Redesigning a small helical binder for a glycosyltransferase domain

The target is a glycosyl transferase family 28 C-terminal domain-containing protein from Cyanophyceae, and the binder is a 64-residue miniprotein.

Target sequence: MITVTLGTIPFAFNRAIDWLERLLSAGVISESVFVQHGTTDVSILAKYSFVTTTPIVETSFLMKTIGESRLIVSHAGQGLTRGLAAQGACFILVPRLSRYNEHIDDHQLWFARGVEKLGITHCTSLDNFEQAVKCPPPSFKGQIFDEPRLAEHLMQIYPR

Starting binder sequence: SSYWEFELRILLLVFREYGMSKEEFIEYLERYFREEGVEDPEQRREMAEYVVRYFQERGEIEPD

Predicted structure:
């Protein structure tokens, strides 16, 4: 099973759904697919009976589904990426890009580039996406960074 | 490397790539911290101003 997760921010990620549909129509993907899509329109996927779509799921359900997947296609959200790496998942990132109105800025792209040095794969083109789905990277297990997060660190300096 | 140092590098890249003013960056950082669960507006402002000073002291953002 392949899991596709786009996060829950109120920006459409149509490009990821279009890429997924192209690989489904070409027969590159012929197994069960679970899609967590937030506010993104997934109606183009309705014709594929082996594709299940849900806007939002509980974190425990998502983690269980990730554990059952041979490949995770994830938006480049920092929290979820850390979770995928902690679980030793096989995953690829598709960063949201501001030029397509997928986010207010390119921080997902900068994050994905920053973790590339650790061996974490990201895709910014359909050709790279297709290649990564056909020949997935090895599973990645690790803690990407040491604690604390920035907010935690600064709250120790500026307590209420 | 620590997570907060990596986060700071990402935030500096956002600042530079979008040509933000310092005030625009402070407003951006306040939203960033709100999304991270910092509910007090005065605390968010202080934290955002700390980040700007952090980069000013390192010569990465122009001084006031």
């Amino acid at each position: 099973m392949i899991t596709v997760t786009l996060g829950t921010i109120p920006f459409a990620f149509n490009r990821a759904i279009d890429w997924l549909e192209r690989l489904l129509s070409a027969g590159v993907i012929s197994e069960s697919v679970f899609v967590q899509h937030g506010t993104t329109d997934v109606s183009i996927l309705a014709k594929y009976s082996f594709v299940t779509t849900t806007p939002i799921v509980e974190t425990s359900f998502l983690m269980k589904t990730i554990g059952e997947s041979r490949l995770i296609v994830s938006h480049a959200g920092q929290g979820l990426t850390r979770g995928l790496a902690a679980q030793g998942a096989c995953f690829i990132l598709v960063p949201r890009l501001s030029r397509y109105n997928e986010h207010i800025d390119d921080h997902q792209l900068w994050f994905a580039r920053g973790v590339e040095k650790l061996g974490i794969t990201h895709c910014t083109s359909l050709d790279n996406f297709e290649q990564a789905v056909k020949c997935p990277p090895p599973s990645f297990k690790g803690q990407i960074f040491d604690e604390p997060r920035l907010a935690e660190h600064l709250m120790q300096i500026y307590p209420r | 490397s620590s997570y907060w140092e990596f986060e700071l590098r990402i935030l500096l890249l956002v600042f530079r790539e979008y040509g933000m003013s310092k005030e625009e960056f402070i407003e951006y950082l306040e939203r960033y911290f709100r999304e991270e669960g910092v509910e007090d507006p005065e605390q968010r402002r202080e934290m955002a101003e700390y980040v700007v000073r952090y980069f000013q002291e390192r010569g990465e953002i122009e001084p006031d």

Every structure here is a model's output, and every verdict on binding is a prediction computed from such structures, not a laboratory measurement.

What happens when E39, in the loop between the binder's second and third helices, becomes threonine? E39->T is neutral by the calculation, so the starting design stays the best design so far. The change trades a negative charge for a small polar side chain. The model cannot place the binder reliably on the target with either residue, so there are no trustworthy contacts to explain the result.

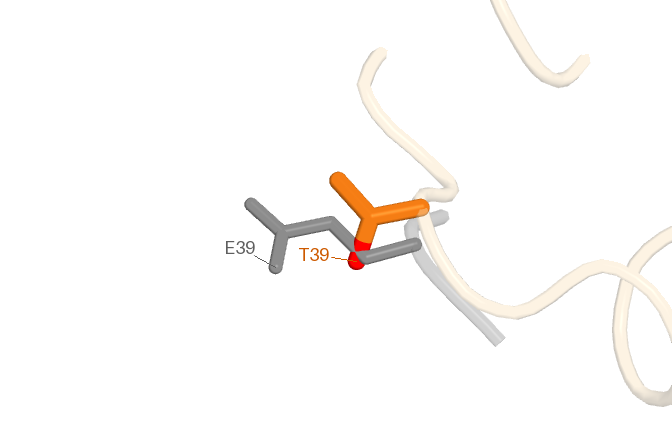
Close-up of E39->T, with the old side chain in gray and the new one in orange; target residues would be blue, but none is close enough to be drawn. Throughout, dashed lines are the polar contacts of just the one model drawn; the text counts only contacts that most of the models share.

Could larger or greasier side chains help on two helices at once, with L13->W + Y18->N on helix 1 and E46->I on helix 3? The calculation sees no real difference, and the set is not kept. L13->W adds bulk, Y18->N removes an aromatic ring, and E46->I swaps charge for grease. The pose remains unreliable, so none of these effects can be tied to a target residue.

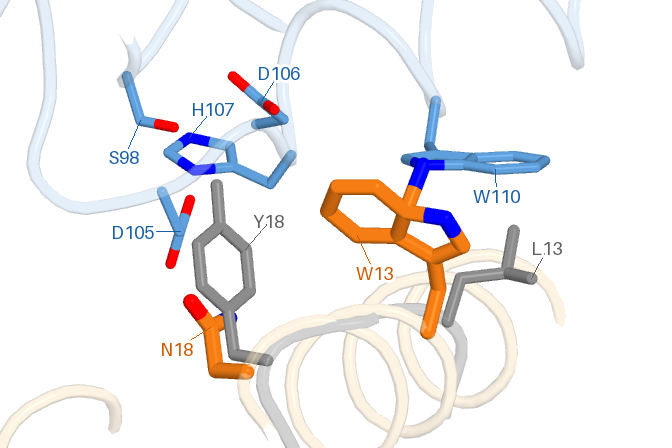
Close-up of L13->W and Y18->N, with target residues S98, D105, D106, H107 and W110.

What about S1->P + E7->L + E46->D, which touches the start of the chain, helix 1 and helix 3? This step is also neutral by the calculation, and the starting design is retained. Proline stiffens the first position, leucine removes a charge at position 7, and aspartate keeps the charge at 46 on a shorter side chain. Without a dependable pose, the contacts cannot say whether any of that matters.

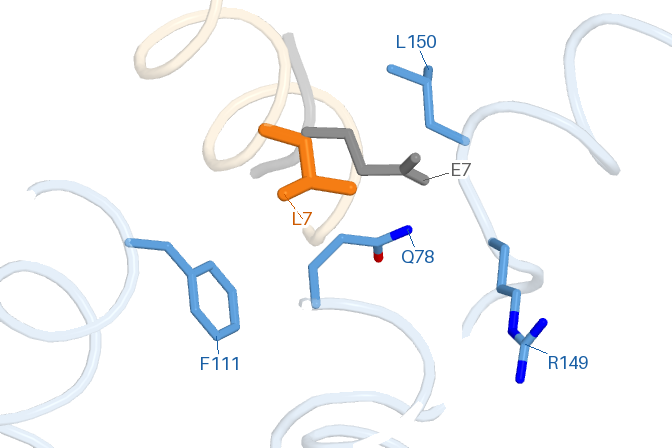
Close-up of E7->L, with target residues Q78, F111, R149 and L150.

Is there anything to gain from E17->D + E36->F + E46->I, spread over all three helices? The calculation neither favors nor disfavors it, and the changes are dropped. E17->D shortens an acid, while the others replace acids with hydrophobic side chains. The model still finds no reliable placement, which leaves the result unexplained.

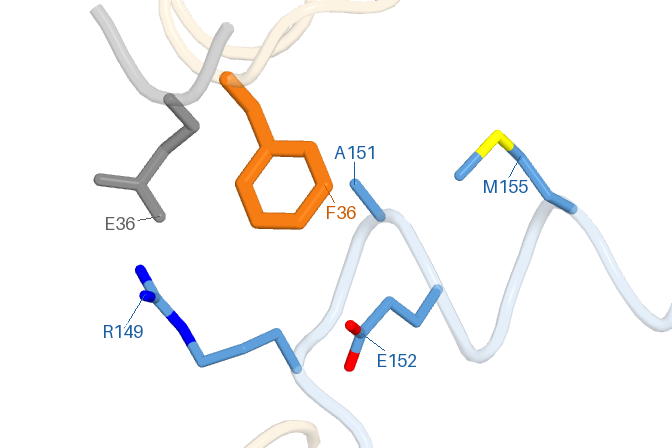
Close-up of E36->F, with target residues R149, A151, E152 and M155.

Do I10->V + F33->L + P41->E, one change per helix, shift the balance? They come out level with the best design so far and are not carried forward. The first two trim hydrophobic side chains, and the third puts a charge where helix 3 had a proline. The binding pose is as uncertain as before, so no contact can be credited or blamed.

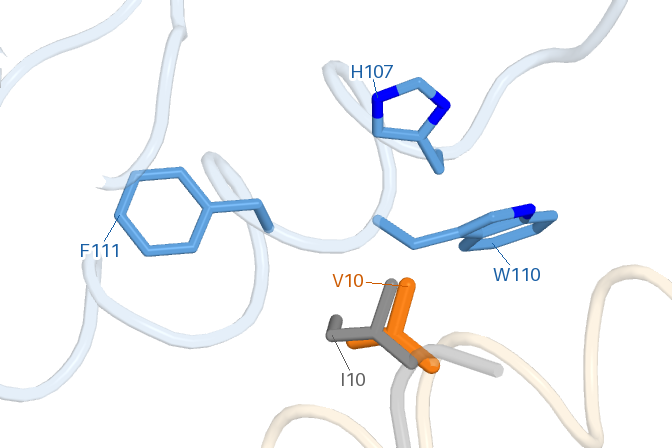
Close-up of I10->V, with target residues H107, W110 and F111.

How does the design respond to F6->Y + D40->F + E46->D, in helix 1, the second loop and helix 3? The calculation again calls it even, and the starting design stands. Tyrosine adds a hydroxyl at position 6, phenylalanine replaces a charge at 40, and E46->D only shortens an acid. With no settled pose on either side of the comparison, chemistry alone cannot rank them.

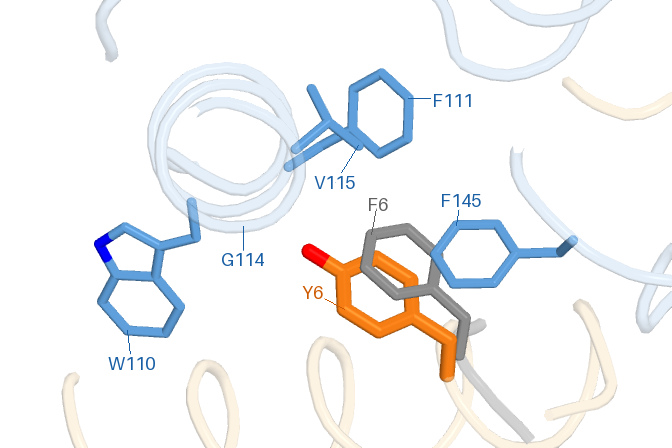
Close-up of F6->Y, with target residues W110, F111, G114, V115 and F145.

What if E35, near the end of helix 2, has its charge reversed to arginine? E35->R is favored by the calculation and becomes the best design so far. The model now gives a confident placement, yet R35 itself has no lasting contact with the target. The interface therefore does not explain the gain; an indirect effect through the binder itself is possible, but nothing here shows it.

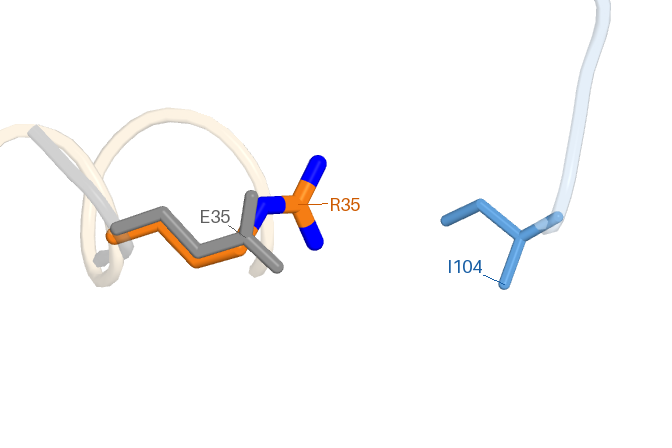
Close-up of E35->R, with target residue I104.

Does Q43, on helix 3, work better as glutamate? Q43->E is disfavored by the calculation and is not kept. The glutamine's side chain hydrogen-bonds to the backbone of the target's Y158 and rests against R160. With E43 the confident placement disappears. Charge does not obviously account for this, since an acid near R160 could have been attractive, so the cause stays open.

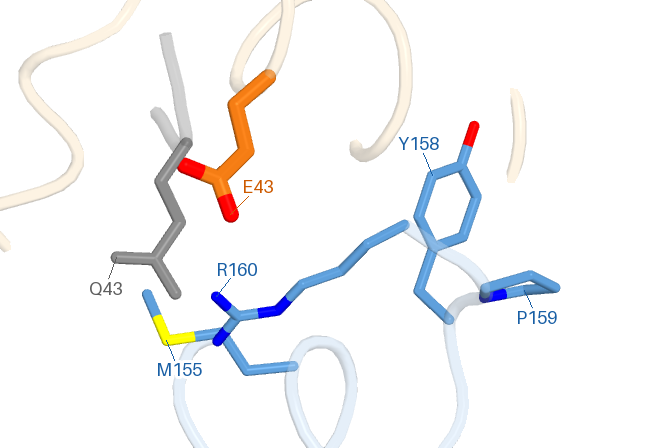
Close-up of Q43->E, with target residues M155, Y158, P159 and R160.

Would a bigger, aromatic side chain suit position 11, on helix 1? L11->F is favored by the calculation and joins the best design so far. L11 only grazes the target's L150, while F11 makes firm contact with it. A likely reason is size: the ring offers more hydrophobic surface to a hydrophobic neighbor.

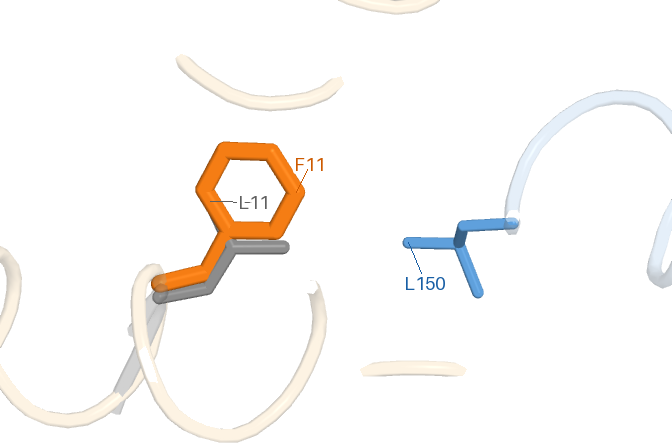
Close-up of L11->F, with target residue L150.

If glutamate is one option at position 43, what does arginine do there? Q43->R is disfavored by the calculation, so Q43 stays. The arginine keeps the hydrogen bond to the backbone of Y158, adds one to the backbone of M155, and also touches M155 and P159. It still lies against R160, now with like charges close together. That repulsion may be a cost, though the contacts alone do not settle it.

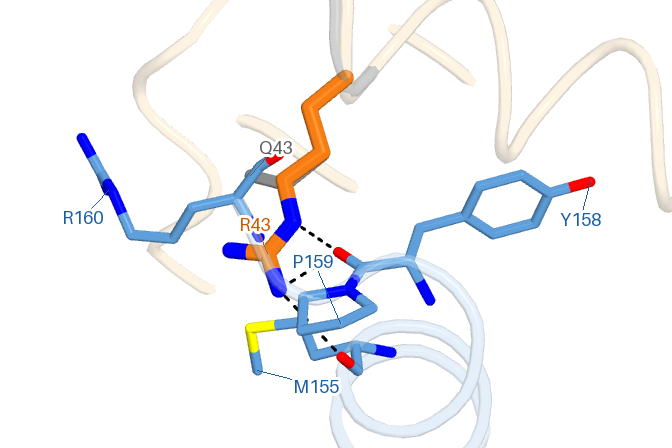
Close-up of Q43->R, with the old binder laid onto the new pose and target residues M155, Y158, P159 and R160.

Can the front of the binder be rebuilt with S1->M + Y3->E + F6->H? The set is strongly disfavored by the calculation and is rejected. S1 and Y3 lose their backbone hydrogen bonds with the target's D146. Y3 also gives up a hydrogen bond to Q78, although E3 forms a salt bridge with R82. H6 still meets G114 and F145 but no longer F111, which I10 now touches instead. Losing hydrophobic and aromatic surface is a plausible cause, but the changes came together and cannot be separated.

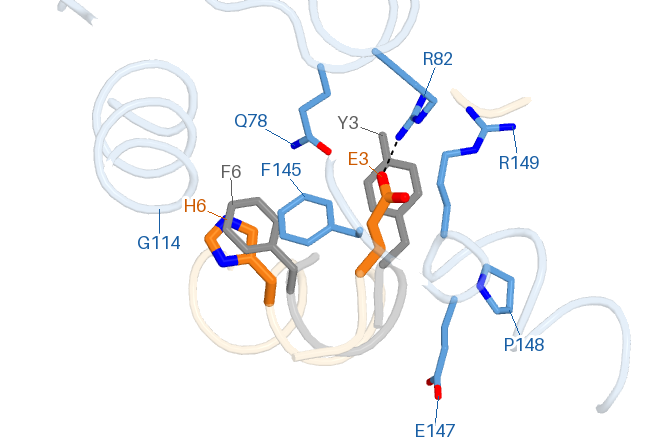
Close-up of Y3->E and F6->H, with target residues Q78, R82, G114, F145, E147, P148 and R149.

What do R9->S + F11->L on helix 1 and Q56->E on helix 3 do as a group? The calculation disfavors them, and F11 is kept. L11 falls back to a slight touch on L150, undoing the contact that the phenylalanine made. Positions 9 and 56 have no lasting contact with the target before or after. The single change L11->F was favored earlier, so losing the larger side chain is a reasonable part of the explanation.

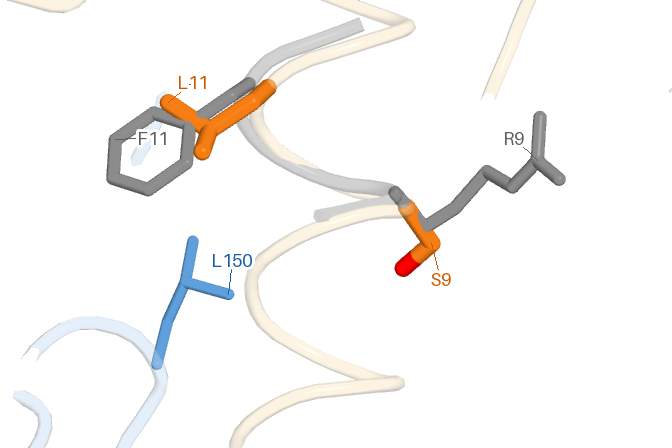
Close-up of R9->S and F11->L, with target residue L150.

How does S1->M + Y18->E + Y50->T fare, reaching from the first residue to the end of helix 1 and into helix 3? It is disfavored by the calculation and set aside. M1 loses the backbone hydrogen bond with D146. Y18 had hydrogen bonds to S98 and to the backbone of D106; E18 instead lies against D105, with its negative charge near that of D106. T50 keeps Y158 but loses L154. Lost polar and hydrophobic contacts fit the result, but no single change can be blamed.

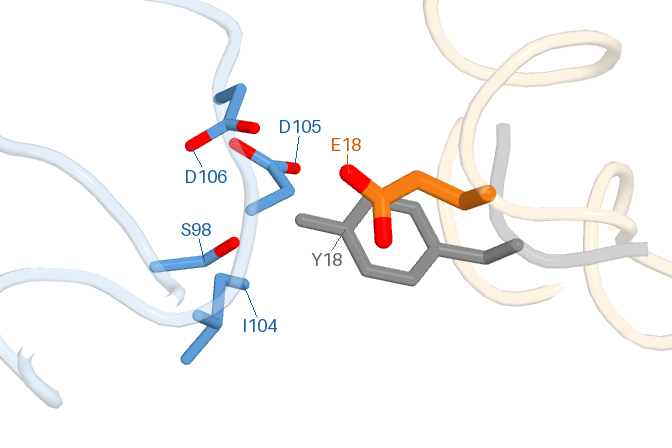
Close-up of Y18->E, with target residues S98, I104, D105 and D106.

What if Y18->E is combined with V38->L, in the second loop, and Q43->R? The trio is favored by the calculation and becomes the best design so far. E18 has the same awkward acidic neighbors as before, and L38 touches M155 just as V38 did. R43 hydrogen-bonds to the backbone of Y158 and P159, still close to the like charge of R160. Y32 gains contact with L150, while E46, M47 and R53 lose contacts around A151 and Y158. The balance does not plainly explain the gain, and credit belongs to the set.

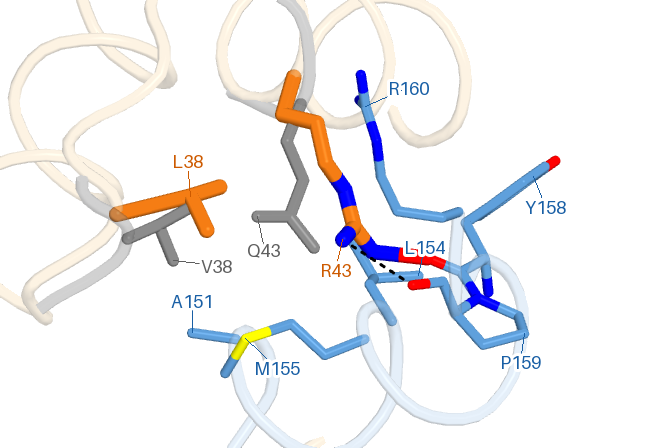
Close-up of V38->L and Q43->R, with target residues A151, L154, M155, Y158, P159 and R160.

Does Y32, on helix 2, need its hydroxyl? Y32->F is disfavored by the calculation, so the tyrosine stays. Both rings rest against L150, so the listed contacts do not separate them. The hydroxyl is the only chemical difference, which suggests that its polarity matters, though no bond to the target is seen here.

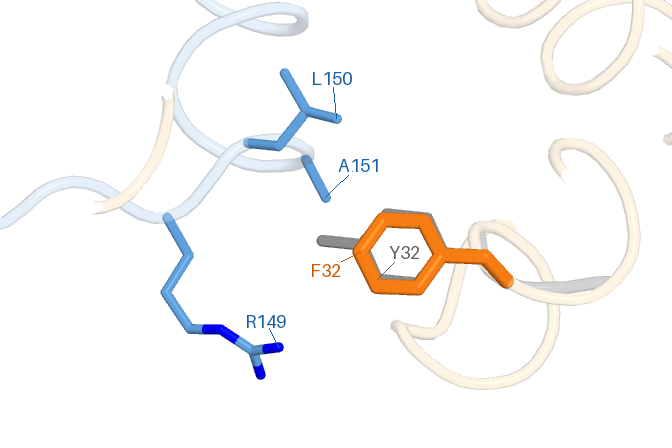
Close-up of Y32->F, with target residues R149, L150 and A151.

Can V14, in the middle of helix 1, be cut back to glycine? V14->G is disfavored by the calculation and is not adopted. V14 touches D105, H107 and W110, and G14 keeps only a faint contact with W110. E17, E18 and Y32 also lose contacts, while Y3, E7 and I10 pick up others. The simplest inference is that glycine, with no side chain, leaves this spot underfilled.

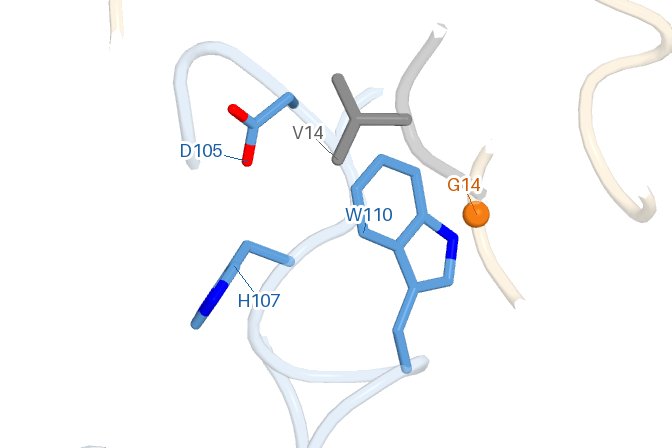
Close-up of V14->G, with target residues D105, H107 and W110.

How much does one carbon matter at position 10, also on helix 1? I10->V is disfavored by the calculation, and isoleucine remains. Either side chain rests against W110, but E18 loses its contact with D105 when valine is present. Valine's smaller hydrophobic surface may be part of the reason.

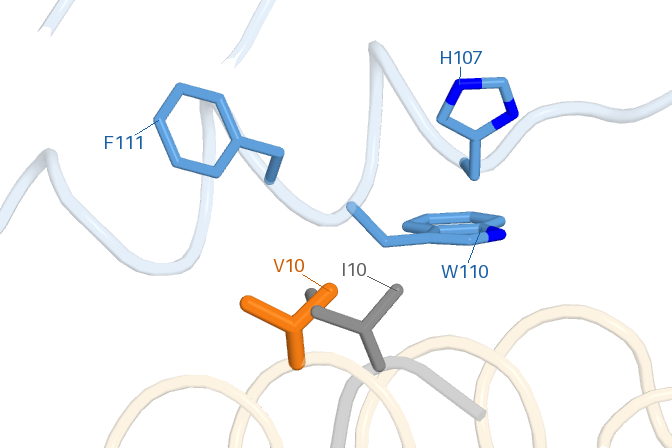
Close-up of I10->V, with target residues H107, W110 and F111.

What comes of L13->M on helix 1, L29->V on helix 2 and L38->V in the loop, made together? L13->M + L29->V + L38->V is favored by the calculation and becomes the best design so far. M13 keeps the contact with W110, V38 keeps the one with M155, and position 29 has none in either version. Elsewhere I10 gains F111, and the close approach to D106 passes from E18 to E17. These shifts do not clearly explain the gain, and the changes cannot be ranked individually.

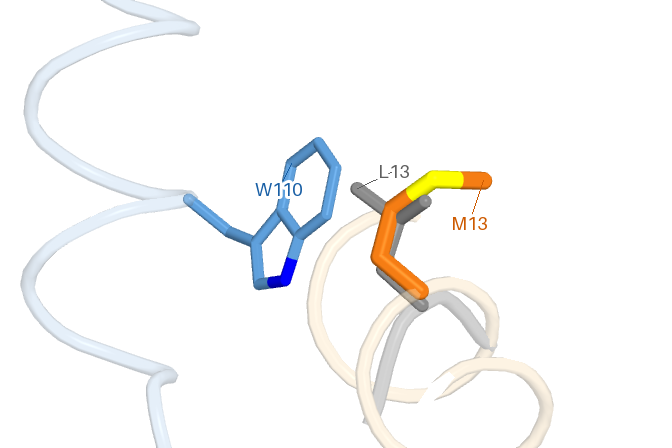
Close-up of L13->M, with target residue W110.

And how do I10->V + V14->G on helix 1 combine with R58->H, near the end of helix 3? The set is strongly disfavored by the calculation and is discarded. V10 keeps F111 and trades H107 for W110, while G14 loses D105 and H107 and only skims W110. E17 gains a salt bridge with R113 but loses its hydrogen bond to W110. Position 58 has no lasting contact either way. Less hydrophobic bulk on helix 1 fits the result, as it did when I10->V and V14->G were each made alone.

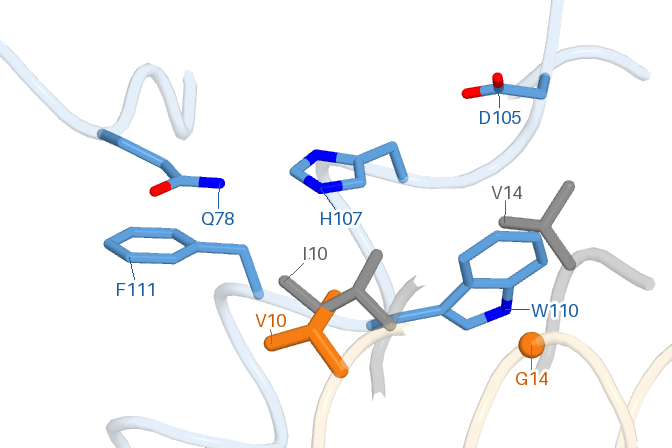
Close-up of I10->V and V14->G, with target residues Q78, D105, H107, W110 and F111.

The overall best is therefore the design carrying L11->F + L13->M + Y18->E + L29->V + E35->R + Q43->R, with position 38 back to its original valine. The calculation strongly favors it over the start, and its modelled interface is confident.

Final binder sequence: SSYWEFELRIFLMVFREEGMSKEEFIEYVERYFRREGVEDPERRREMAEYVVRYFQERGEIEPD

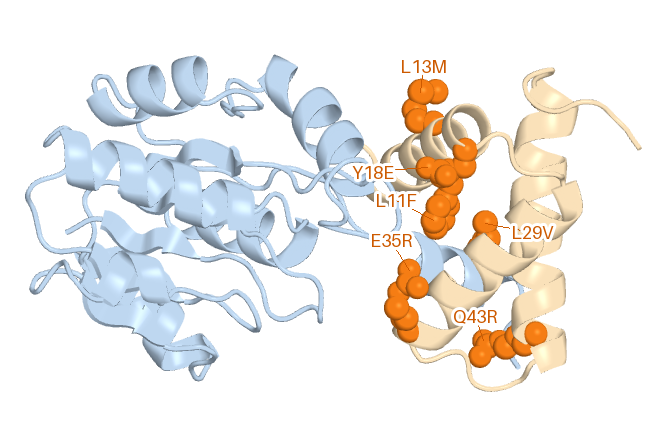
The whole final complex, with the target in pale blue, the binder in pale orange and the side chains that differ from the start as orange spheres.

What does this target want from a binder? Above all, the predictions favor a well-filled helix 1. Position 10 does best with isoleucine and position 14 with valine rather than glycine, facing the target's D105, H107, W110 and F111. Position 11 favors phenylalanine against L150. Methionine at 13 sits well by W110, though it was favored only alongside other changes.

At the front, S1, Y3 and F6 form a network with Q78, F111, F145 and D146 that is best left whole, although its members were only changed together. E7 and E36 form modelled salt bridges with R149, which makes acids sensible there; replacing them was tried only before a reliable pose existed.

On helix 2, position 32 favors tyrosine over phenylalanine, and F33 adds hydrophobic contact with L150, A151 and L154. On helix 3, M47 and Y50 cover L154 and Y158, and position 43 needs a long side chain that can hydrogen-bond to the backbone near Y158. Glutamate is disfavored there, while arginine is disfavored alone but favored with partners. Valine and leucine both serve at 38, against M155.

Some points stay open. Arginine at 35 is favored without touching the target, and glutamate at 18 appears in both a favored and a disfavored set, so its place near D105 and D106 is no general rule. The clearest things to avoid are shaving hydrophobic bulk from helix 1 and putting an acid at position 43.